# Fitting an antibody to an acidic strand on a cupin barrel

This site on Cupin 2 conserved barrel domain protein places a glutamate-rich strand beside leucines and arginines. A binder has to compensate for the water it strips from charged groups while also accommodating their nonpolar neighbours. All structures and binding effects here are computed, not measured.

Target: MFYKGEDEGYRQPLAGISQKTLVYGKESLLTEFRLSRGSHLPQHSHPQEQTGYMVSGRMLLSIGSEEFEAERGDSWCIPGGVEHGALILEDSVAVEIFSPIRTDYIP

Starting antibody Fv: VH: QVQLQESGPGLVKPSETLSLTCTVSGFSVESYLSHWVRQAPGKGLEWLGVIVLDVLYKYNTPFTSRLTISVDTSKNQFSLKLSSVTAADTAVYYCARRRRNVLDHWGQGTLVTVSS VL: EIVLTQSPDFQSVTPKEKVTITCRASQSVSNRLHWYQQKPDQSPKLLIKHTSQLASGIPSRFSGSGSGTDFTLTINSLEAEDAATYYCQQSLRTSATFGQGTKLEIK

This is the structural model for those sequences.
């Protein structure tokens, strides 16, 4: 199904971290994060596999025992159950896909 | 165009505090990981610590009680203070930028001698 | 704490020889192992990144290999200007542990 981009409908689950589910189907859910410089996404995990793409900005992304400097054009895969977190180095936009669907992200 | 330059006193007395500043150009100190590394005469490279923004600091274990790394974003600089120095702290001190997991740019280094 | 141990500490070499330097990590560093060259009175210079990728402007006589805990720097057909000290360095997280160095001198 087609989804038209809008600046409305974002939640702010943490200070400096805005999130919006863009579209979802039976198997996958696409979300966008708008991330303010200096924001911290604490270490956490979930059963869903998470793939991501850095649209703009920079962040220090931790996945399990490794840390990566993610920049525009970089992509990642976080297997289900793996601890991950981030420190936002510049105002950033990332898109991420969850499979299976995160039902807590359904609007 | 990326450049880093160390500055500070070349001579420090024992028991005092060694202070150095790294001035960077061609990038924002806020956007990258900023490292300090030193090298005693005739010895290998020794990592001292890293600062990420003004919020994440990691110091090499032997230095945790004596080392402070800080950043001044308005001057595009980051700094090192090492307290209670001895002759063992005599070294060339380097600042370096980390990008994509490597220390891709280094300063020229500045010799600091600890002597009476 | 990750410790990197290089071998040998010192080697006297003849031009055009093949030279091999090893680096062993006390725990896996994935492919996050890099090599630096340092000539007398100079700053270290990045030589090889991520185990085997040549840095920009580095001659093809240099190569790197390995994985996990065991890594090798090879200089194929040594040149006189390759007399220097070589360091391995890990970047698994934000720290930057170095090996103790390997000094190459020309006979």
């Amino acid at each position: 199904m087609f989804y038209k981009g809008e600046d409305e409908g974002y939640r702010q689950p943490l200070a400096g971290i805005s999130q919006k589910t863009l579209v979802y189907g039976k198997e996958s859910l696409l979300t966008e994060f708008r991330l303010s410089r200096g924001s911290h996404l604490p270490q956490h995990s979930h059963p869903q596999e998470q793939t991501g793409y850095m649209v703009s900005g920079r962040m220090l992304l931790s996945i399990g025992s490794e840390e990566f400097e993610a920049e525009r054009g970089d992509s990642w895969c976080i297997p289900g159950g793996v601890e991950h977190g981030a420190l936002i180095l510049e105002d950033s936009v990332a898109v991420e896909i969850f499979s299976p669907i995160r039902t807590d992200y359904i609007p | 165009q990326v450049q880093l330059q160390e500055s500070g006193p070349g001579l420090v007395k024992p028991s005092e505090t060694l202070s150095l500043t790294c001035t960077v150009s061609g990038f924002s100190v806020e956007s990258y990981l900023s490292h300090w590394v030193r090298q005693a005469p005739g010895k290998g490279l020794e990592w001292l610590g890293v600062i990420v923004l003004d919020v994440l600091y990691k110091y090499n274990t032997p230095f945790t009680s004596r080392l402070t790394i800080s950043v001044d974003t308005s001057k595009n600089q980051f700094s090192l203070k090492l307290s209670s120095v001895t002759a063992a702290d005599t070294a060339v001190y380097y600042c370096a930028r980390r990008r994509r997991n490597v220390l891709d740019h280094w300063g020229q280094g500045t010799l600091v001698t600890v002597s009476s | 704490e990750i410790v990197l141990t290089q071998s040998p500490d010192f080697q006297s070499v003849t031009p055009k020889e093949k030279v091999t330097i090893t680096c062993r990590a006390s725990q896996s560093v994935s492919n996050r192992l890099h090599w630096y060259q340092q000539k007398p009175d100079q700053s270290p210079k990045l030589l090889i990144k991520h185990t085997s990728q040549l840095a920009s402007g580095i001659p093809s006589r240099f190569s790197g290999s390995g994985s996990g805990t065991d890594f090798t720097l090879t200089i194929n057909s040594l040149e006189a200007e390759d007399a220097a000290t070589y360091y391995c360095q890990q970047s698994l997280r934000t720290s930057a542990t170095f090996g103790q160095g390997t000094k190459l001198e020309i006979k």

HC and LC mark the antibody's heavy and light chains, each numbered sequentially. Every mutant is built on and compared with the template, the best design so far.

At the start, the third HC loop and the first and third LC loops meet the acidic stretch from target E66 to D74. The first two HC loops face target R37, R58, L87, L89 and E90.

## HC S28D/V55Q

HC S28D/V55Q is predicted to strengthen binding and becomes the template. HC V55 rests against target L87, whereas the longer, polar glutamine hydrogen-bonds to the backbone of target G38. HC position 28 has no steady contact before or after. The new hydrogen bond is a plausible source of the gain, but this mutant does not separate the two mutations.

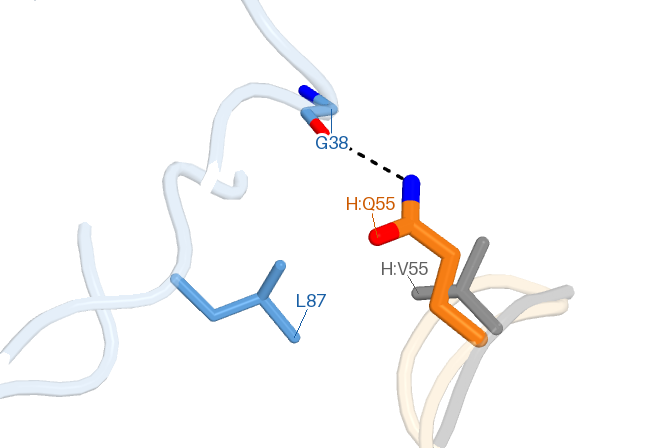
HC V55Q near target G38 and L87, with the old side chain gray, the new one orange and target residues blue. The close-ups each come from a single predicted structure, whose polar contacts are dashed; the text follows the consensus of the predictions, so the two can differ.

## HC E30D / LC R32S

Computed binding goes down with HC E30D / LC R32S. LC R32 forms a salt bridge with target E66, bonds to the E67 backbone and lies against F68; serine only grazes E66. The shorter HC D30 gives up the salt bridge to target R37, and LC L92 and R93 each lose a bond to the target backbone. Either shortening could account for the decline.

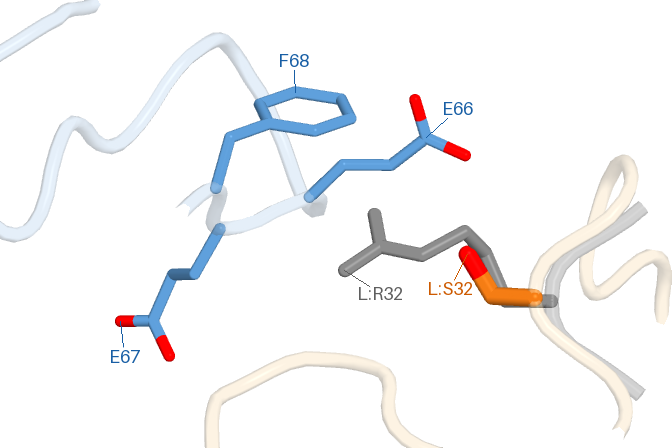
LC R32S with target E66, E67 and F68.

## LC T94I

LC T94I is predicted to be strongly deleterious. In the third LC loop, threonine touches target L60 while its backbone hydrogen-bonds to target E67. Isoleucine keeps neither interaction and simply leans on E67. The larger, nonpolar side chain probably shifts the loop out of its bonding position.

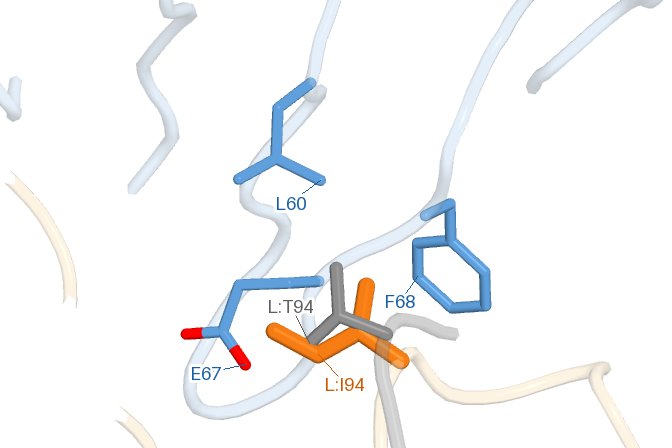
LC T94I with target L60, E67 and F68, the old binder superimposed on the new pose.

## HC V52T

HC V52T is predicted to weaken binding. Valine, in the second HC loop, sits against target L87, but threonine only brushes L87 and L89. HC L56 picks up contact with target L87, and HC E30 loses its salt bridge. Valine and threonine are similar in shape, which suggests that a hydroxyl suits this leucine patch poorly.

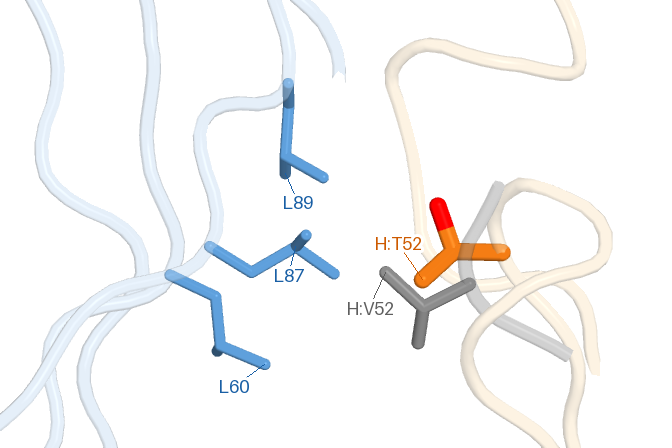
HC V52T with target L60, L87 and L89.

## HC L33I

With HC L33I, computed binding goes down. Isoleucine packs against target E69, which leucine hardly reaches. However, HC S31 loses its hold on target E90, and HC R100 loses its salt bridge to target D74. Branching closer to the backbone may disturb the neighbouring loops more than the added packing repays.

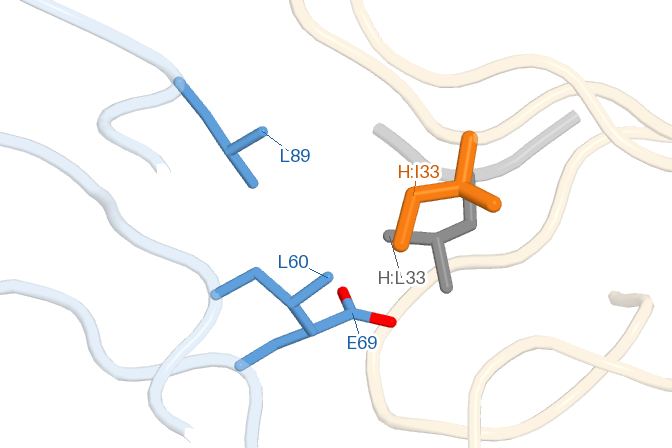
HC L33I with target L60, E69 and L89.

## HC R98Y / LC L92H

The pair HC R98Y / LC L92H is predicted to be deleterious. HC R98 packs and pairs its charge with target E69, while tyrosine finds no stable partner. LC H92 loses leucine's packing on target E66 and its backbone-to-backbone bond with target E67. Other contacts rearrange, including a new salt bridge from HC R99 to target E69, but apparently do not compensate. The cost cannot be assigned to one mutation.

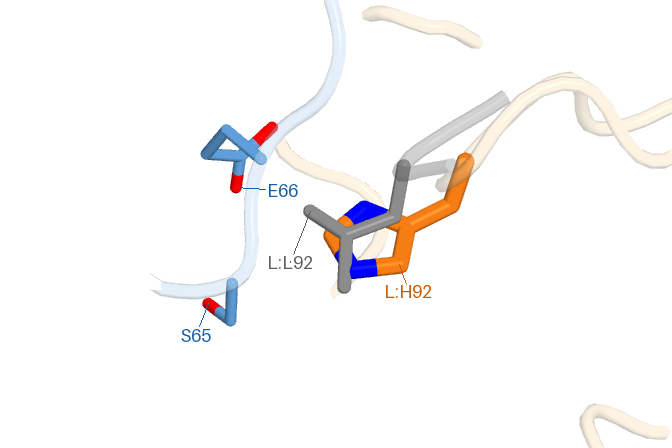
LC L92H with target S65 and E66.

## HC N101K / LC S30Y

Computed binding goes down sharply for HC N101K / LC S30Y. In the template, the HC N101 backbone bonds to target E69, and LC S30 lies at the fringe of target E66. The mutant cannot be placed reliably on the target, so contacts do not explain the loss.

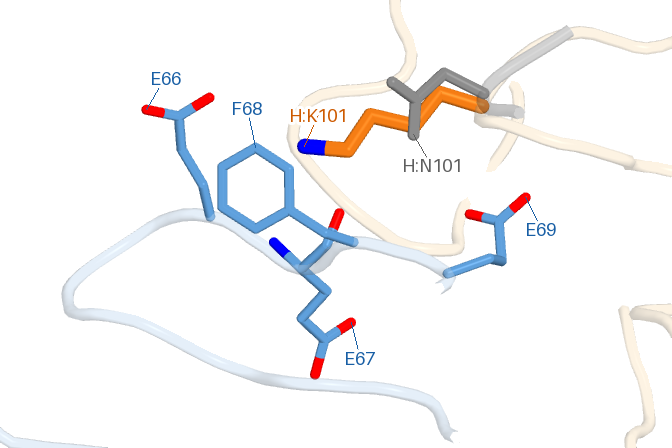
HC N101K with target E66, E67, F68 and E69, the mutant superimposed on the template's pose.

## HC R98Q

HC R98Q is predicted to be neutral, and the template keeps arginine. Glutamine replaces the salt bridge and packing at target E69 with a hydrogen bond. Among other shifts, LC T94 gains a bond to target E67 and HC S31 loses one to target E90. An uncharged polar partner for target E69 seems sufficient here.

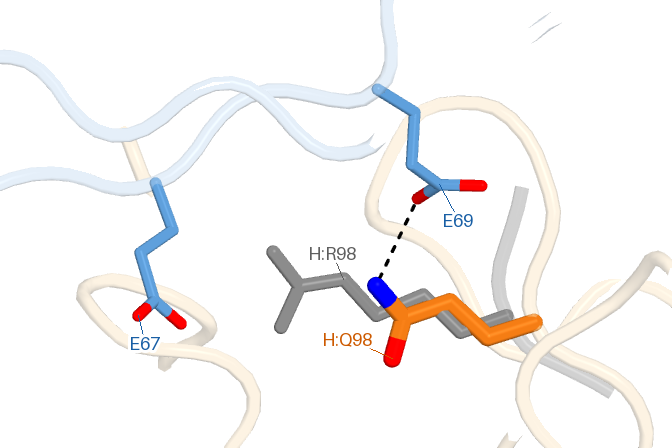
HC R98Q with target E67 and E69.

## HC E30L/Q55V

HC E30L/Q55V leaves computed binding about unchanged and is not carried forward. HC L30 trades the salt bridge with target R37 for glancing contact with R37 and L89. HC V55 returns to target L87, giving up the bond to target G38. Both mutations could be harmless, or their effects could cancel.

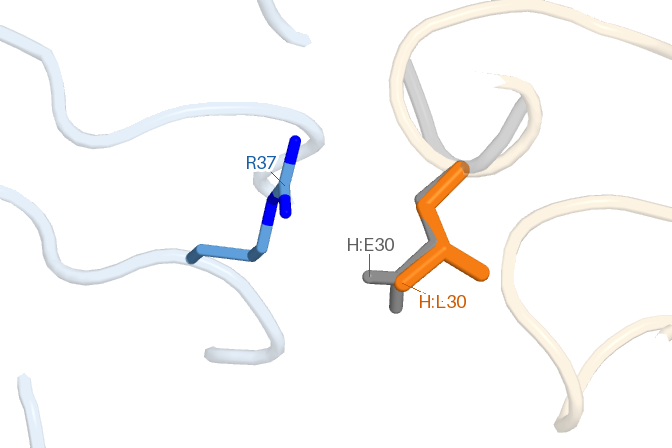
HC E30L with target R37.

## HC S31M/R99T

HC S31M/R99T is predicted to weaken binding greatly. Methionine keeps the backbone bond to target R58 and spreads over R37, L89 and E90, but lacks serine's hydrogen bond to E90. Threonine drops the packing and salt bridge between HC R99 and target E71. Farther away, LC R32 loses its salt bridge to target E66. The lost polar contacts may outweigh the extra packing, though each mutation's share is unknown.

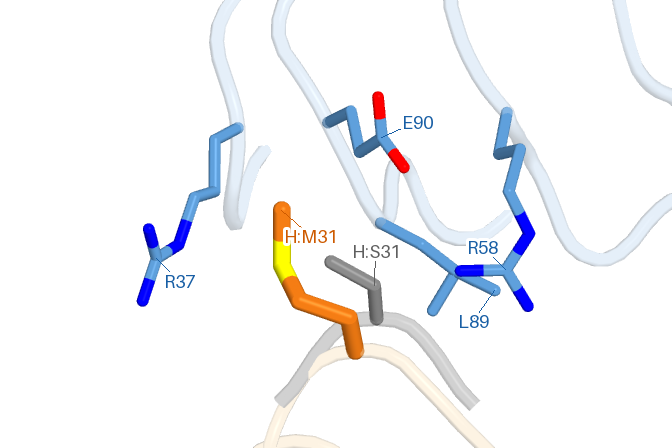
HC S31M with target R37, R58, L89 and E90.

## HC E30W/R99N

The prediction for HC E30W/R99N is neutral, so the template stands. Tryptophan lies against target R37 in place of the salt bridge. HC R99 pairs with target E71 but also sits near the positive target R58; asparagine gives up E71 and hydrogen-bonds to R58. Relief of that repulsion may help offset the lost charge pairs.

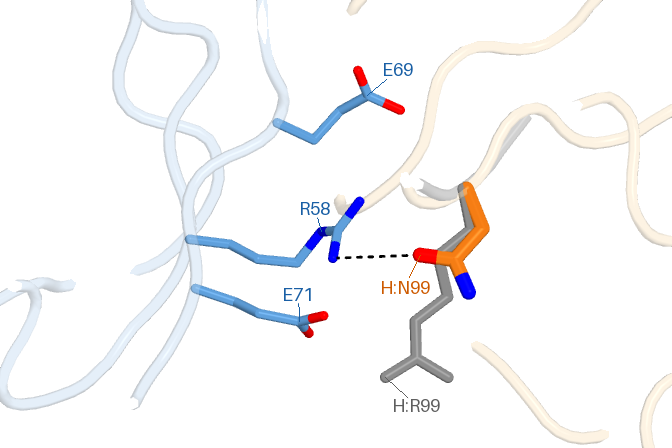
HC R99N with target R58, E69 and E71.

## HC V52A/R100Y

Computed binding goes down with HC V52A/R100Y. Alanine scarcely reaches target L87. Tyrosine keeps the backbone bond to target E69, but replaces the salt bridges to E71 and D74 with hydrogen bonds and packing. The thinner leucine contact echoes HC V52T, although removing a charge beside two carboxylates could also contribute.

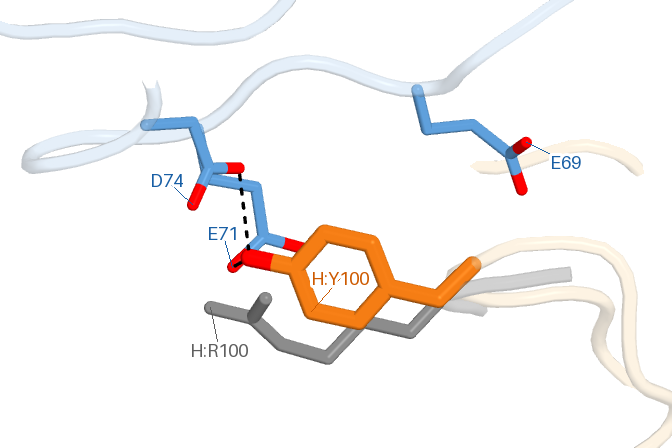
HC R100Y with target E69, E71 and D74.

## LC R93N

LC R93N is predicted to be deleterious. Arginine bonds to the backbone of target G64 and S65, runs along S65 and E67, and forms a salt bridge with E67. Asparagine retains only the packing against E67. Despite added contacts from LC T94 and HC L33, the position appears to need arginine's reach, its charge or both.

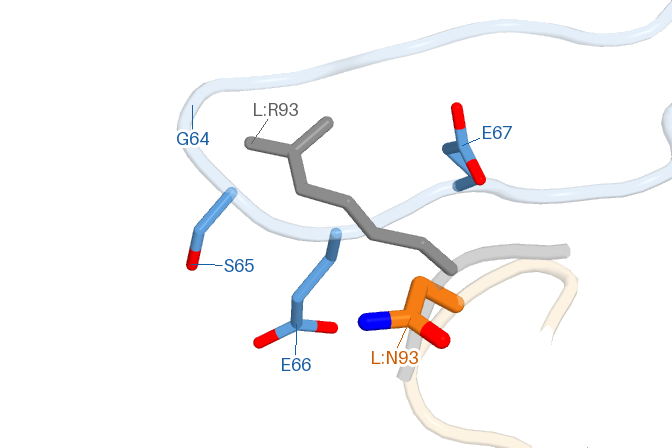
LC R93N with target G64, S65, E66 and E67.

## HC E30L

On its own, HC E30L is predicted to be beneficial and joins the template. Leucine packs against target R37, replacing glutamate's salt bridge. Exposed charge pairs often yield little once desolvation is paid for, so nonpolar contact may be the better exchange. This mutant differs from the neutral HC E30L/Q55V only at HC position 55, which supports glutamine over valine there.

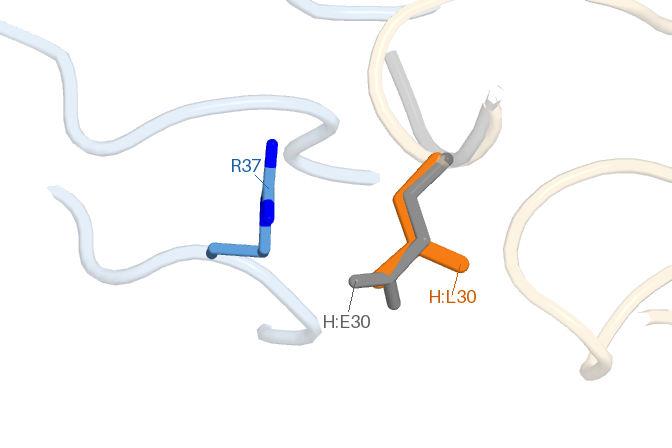
HC E30L beside target R37.

## HC L53G / LC A96R

HC L53G / LC A96R sends computed binding far down. HC L53 spans target R37, L87 and L89, and glycine keeps none of these contacts. LC R96 adds a salt bridge to target E67 where alanine has no steady contact, while HC R98 switches from target E69 to E67. Lost packing, a more flexible loop or rearranged charges could each be responsible.

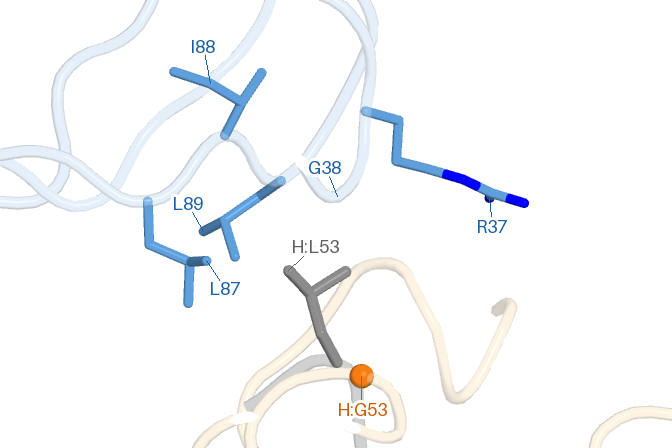
HC L53G with target R37, G38, L87, I88 and L89.

## The resulting design

The best design carries HC S28D/E30L/V55Q with an unchanged LC. Its predicted binding is far better than that of the starting antibody, and the modelled interface is moderately confident. In this model HC D28 forms a salt bridge with target R37, which also packs against HC L30 and hydrogen-bonds to HC S31.

Final sequence: VH: QVQLQESGPGLVKPSETLSLTCTVSGFDVLSYLSHWVRQAPGKGLEWLGVIVLDQLYKYNTPFTSRLTISVDTSKNQFSLKLSSVTAADTAVYYCARRRRNVLDHWGQGTLVTVSS VL: EIVLTQSPDFQSVTPKEKVTITCRASQSVSNRLHWYQQKPDQSPKLLIKHTSQLASGIPSRFSGSGSGTDFTLTINSLEAEDAATYYCQQSLRTSATFGQGTKLEIK

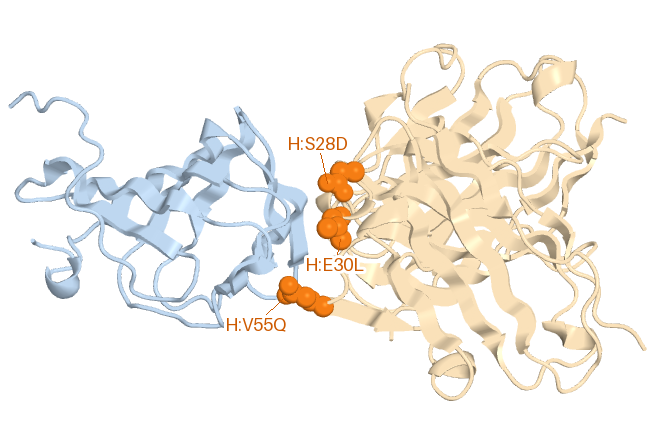
The whole final complex, target pale blue and binder pale orange, with side chains that differ from the start as orange spheres.

## What this target wants

Along the target's acidic stretch, the predictions favor arginine at LC 93 and, on evidence from paired mutations only, at LC 32 and HC 100. Backbone hydrogen bonds from LC L92, LC T94 and HC N101 accompany these charges. HC 98 accepts either arginine or glutamine facing target E69.

Over target L87, L89 and R37, they favor aliphatic side chains: valine at HC 52 and leucine at HC 30 and probably HC 53. At the rim, glutamine at HC 55 reaches the target G38 backbone, and serine at HC 31 supplies a hydroxyl to target E90.

The predictions argue against isoleucine at LC 94 or HC 33, a polar threonine at HC 52 and a short, neutral side chain at LC 93. Extra positive charge is no sure gain on this acidic surface, since both mutants that add it, each alongside another mutation, are predicted to bind far more weakly.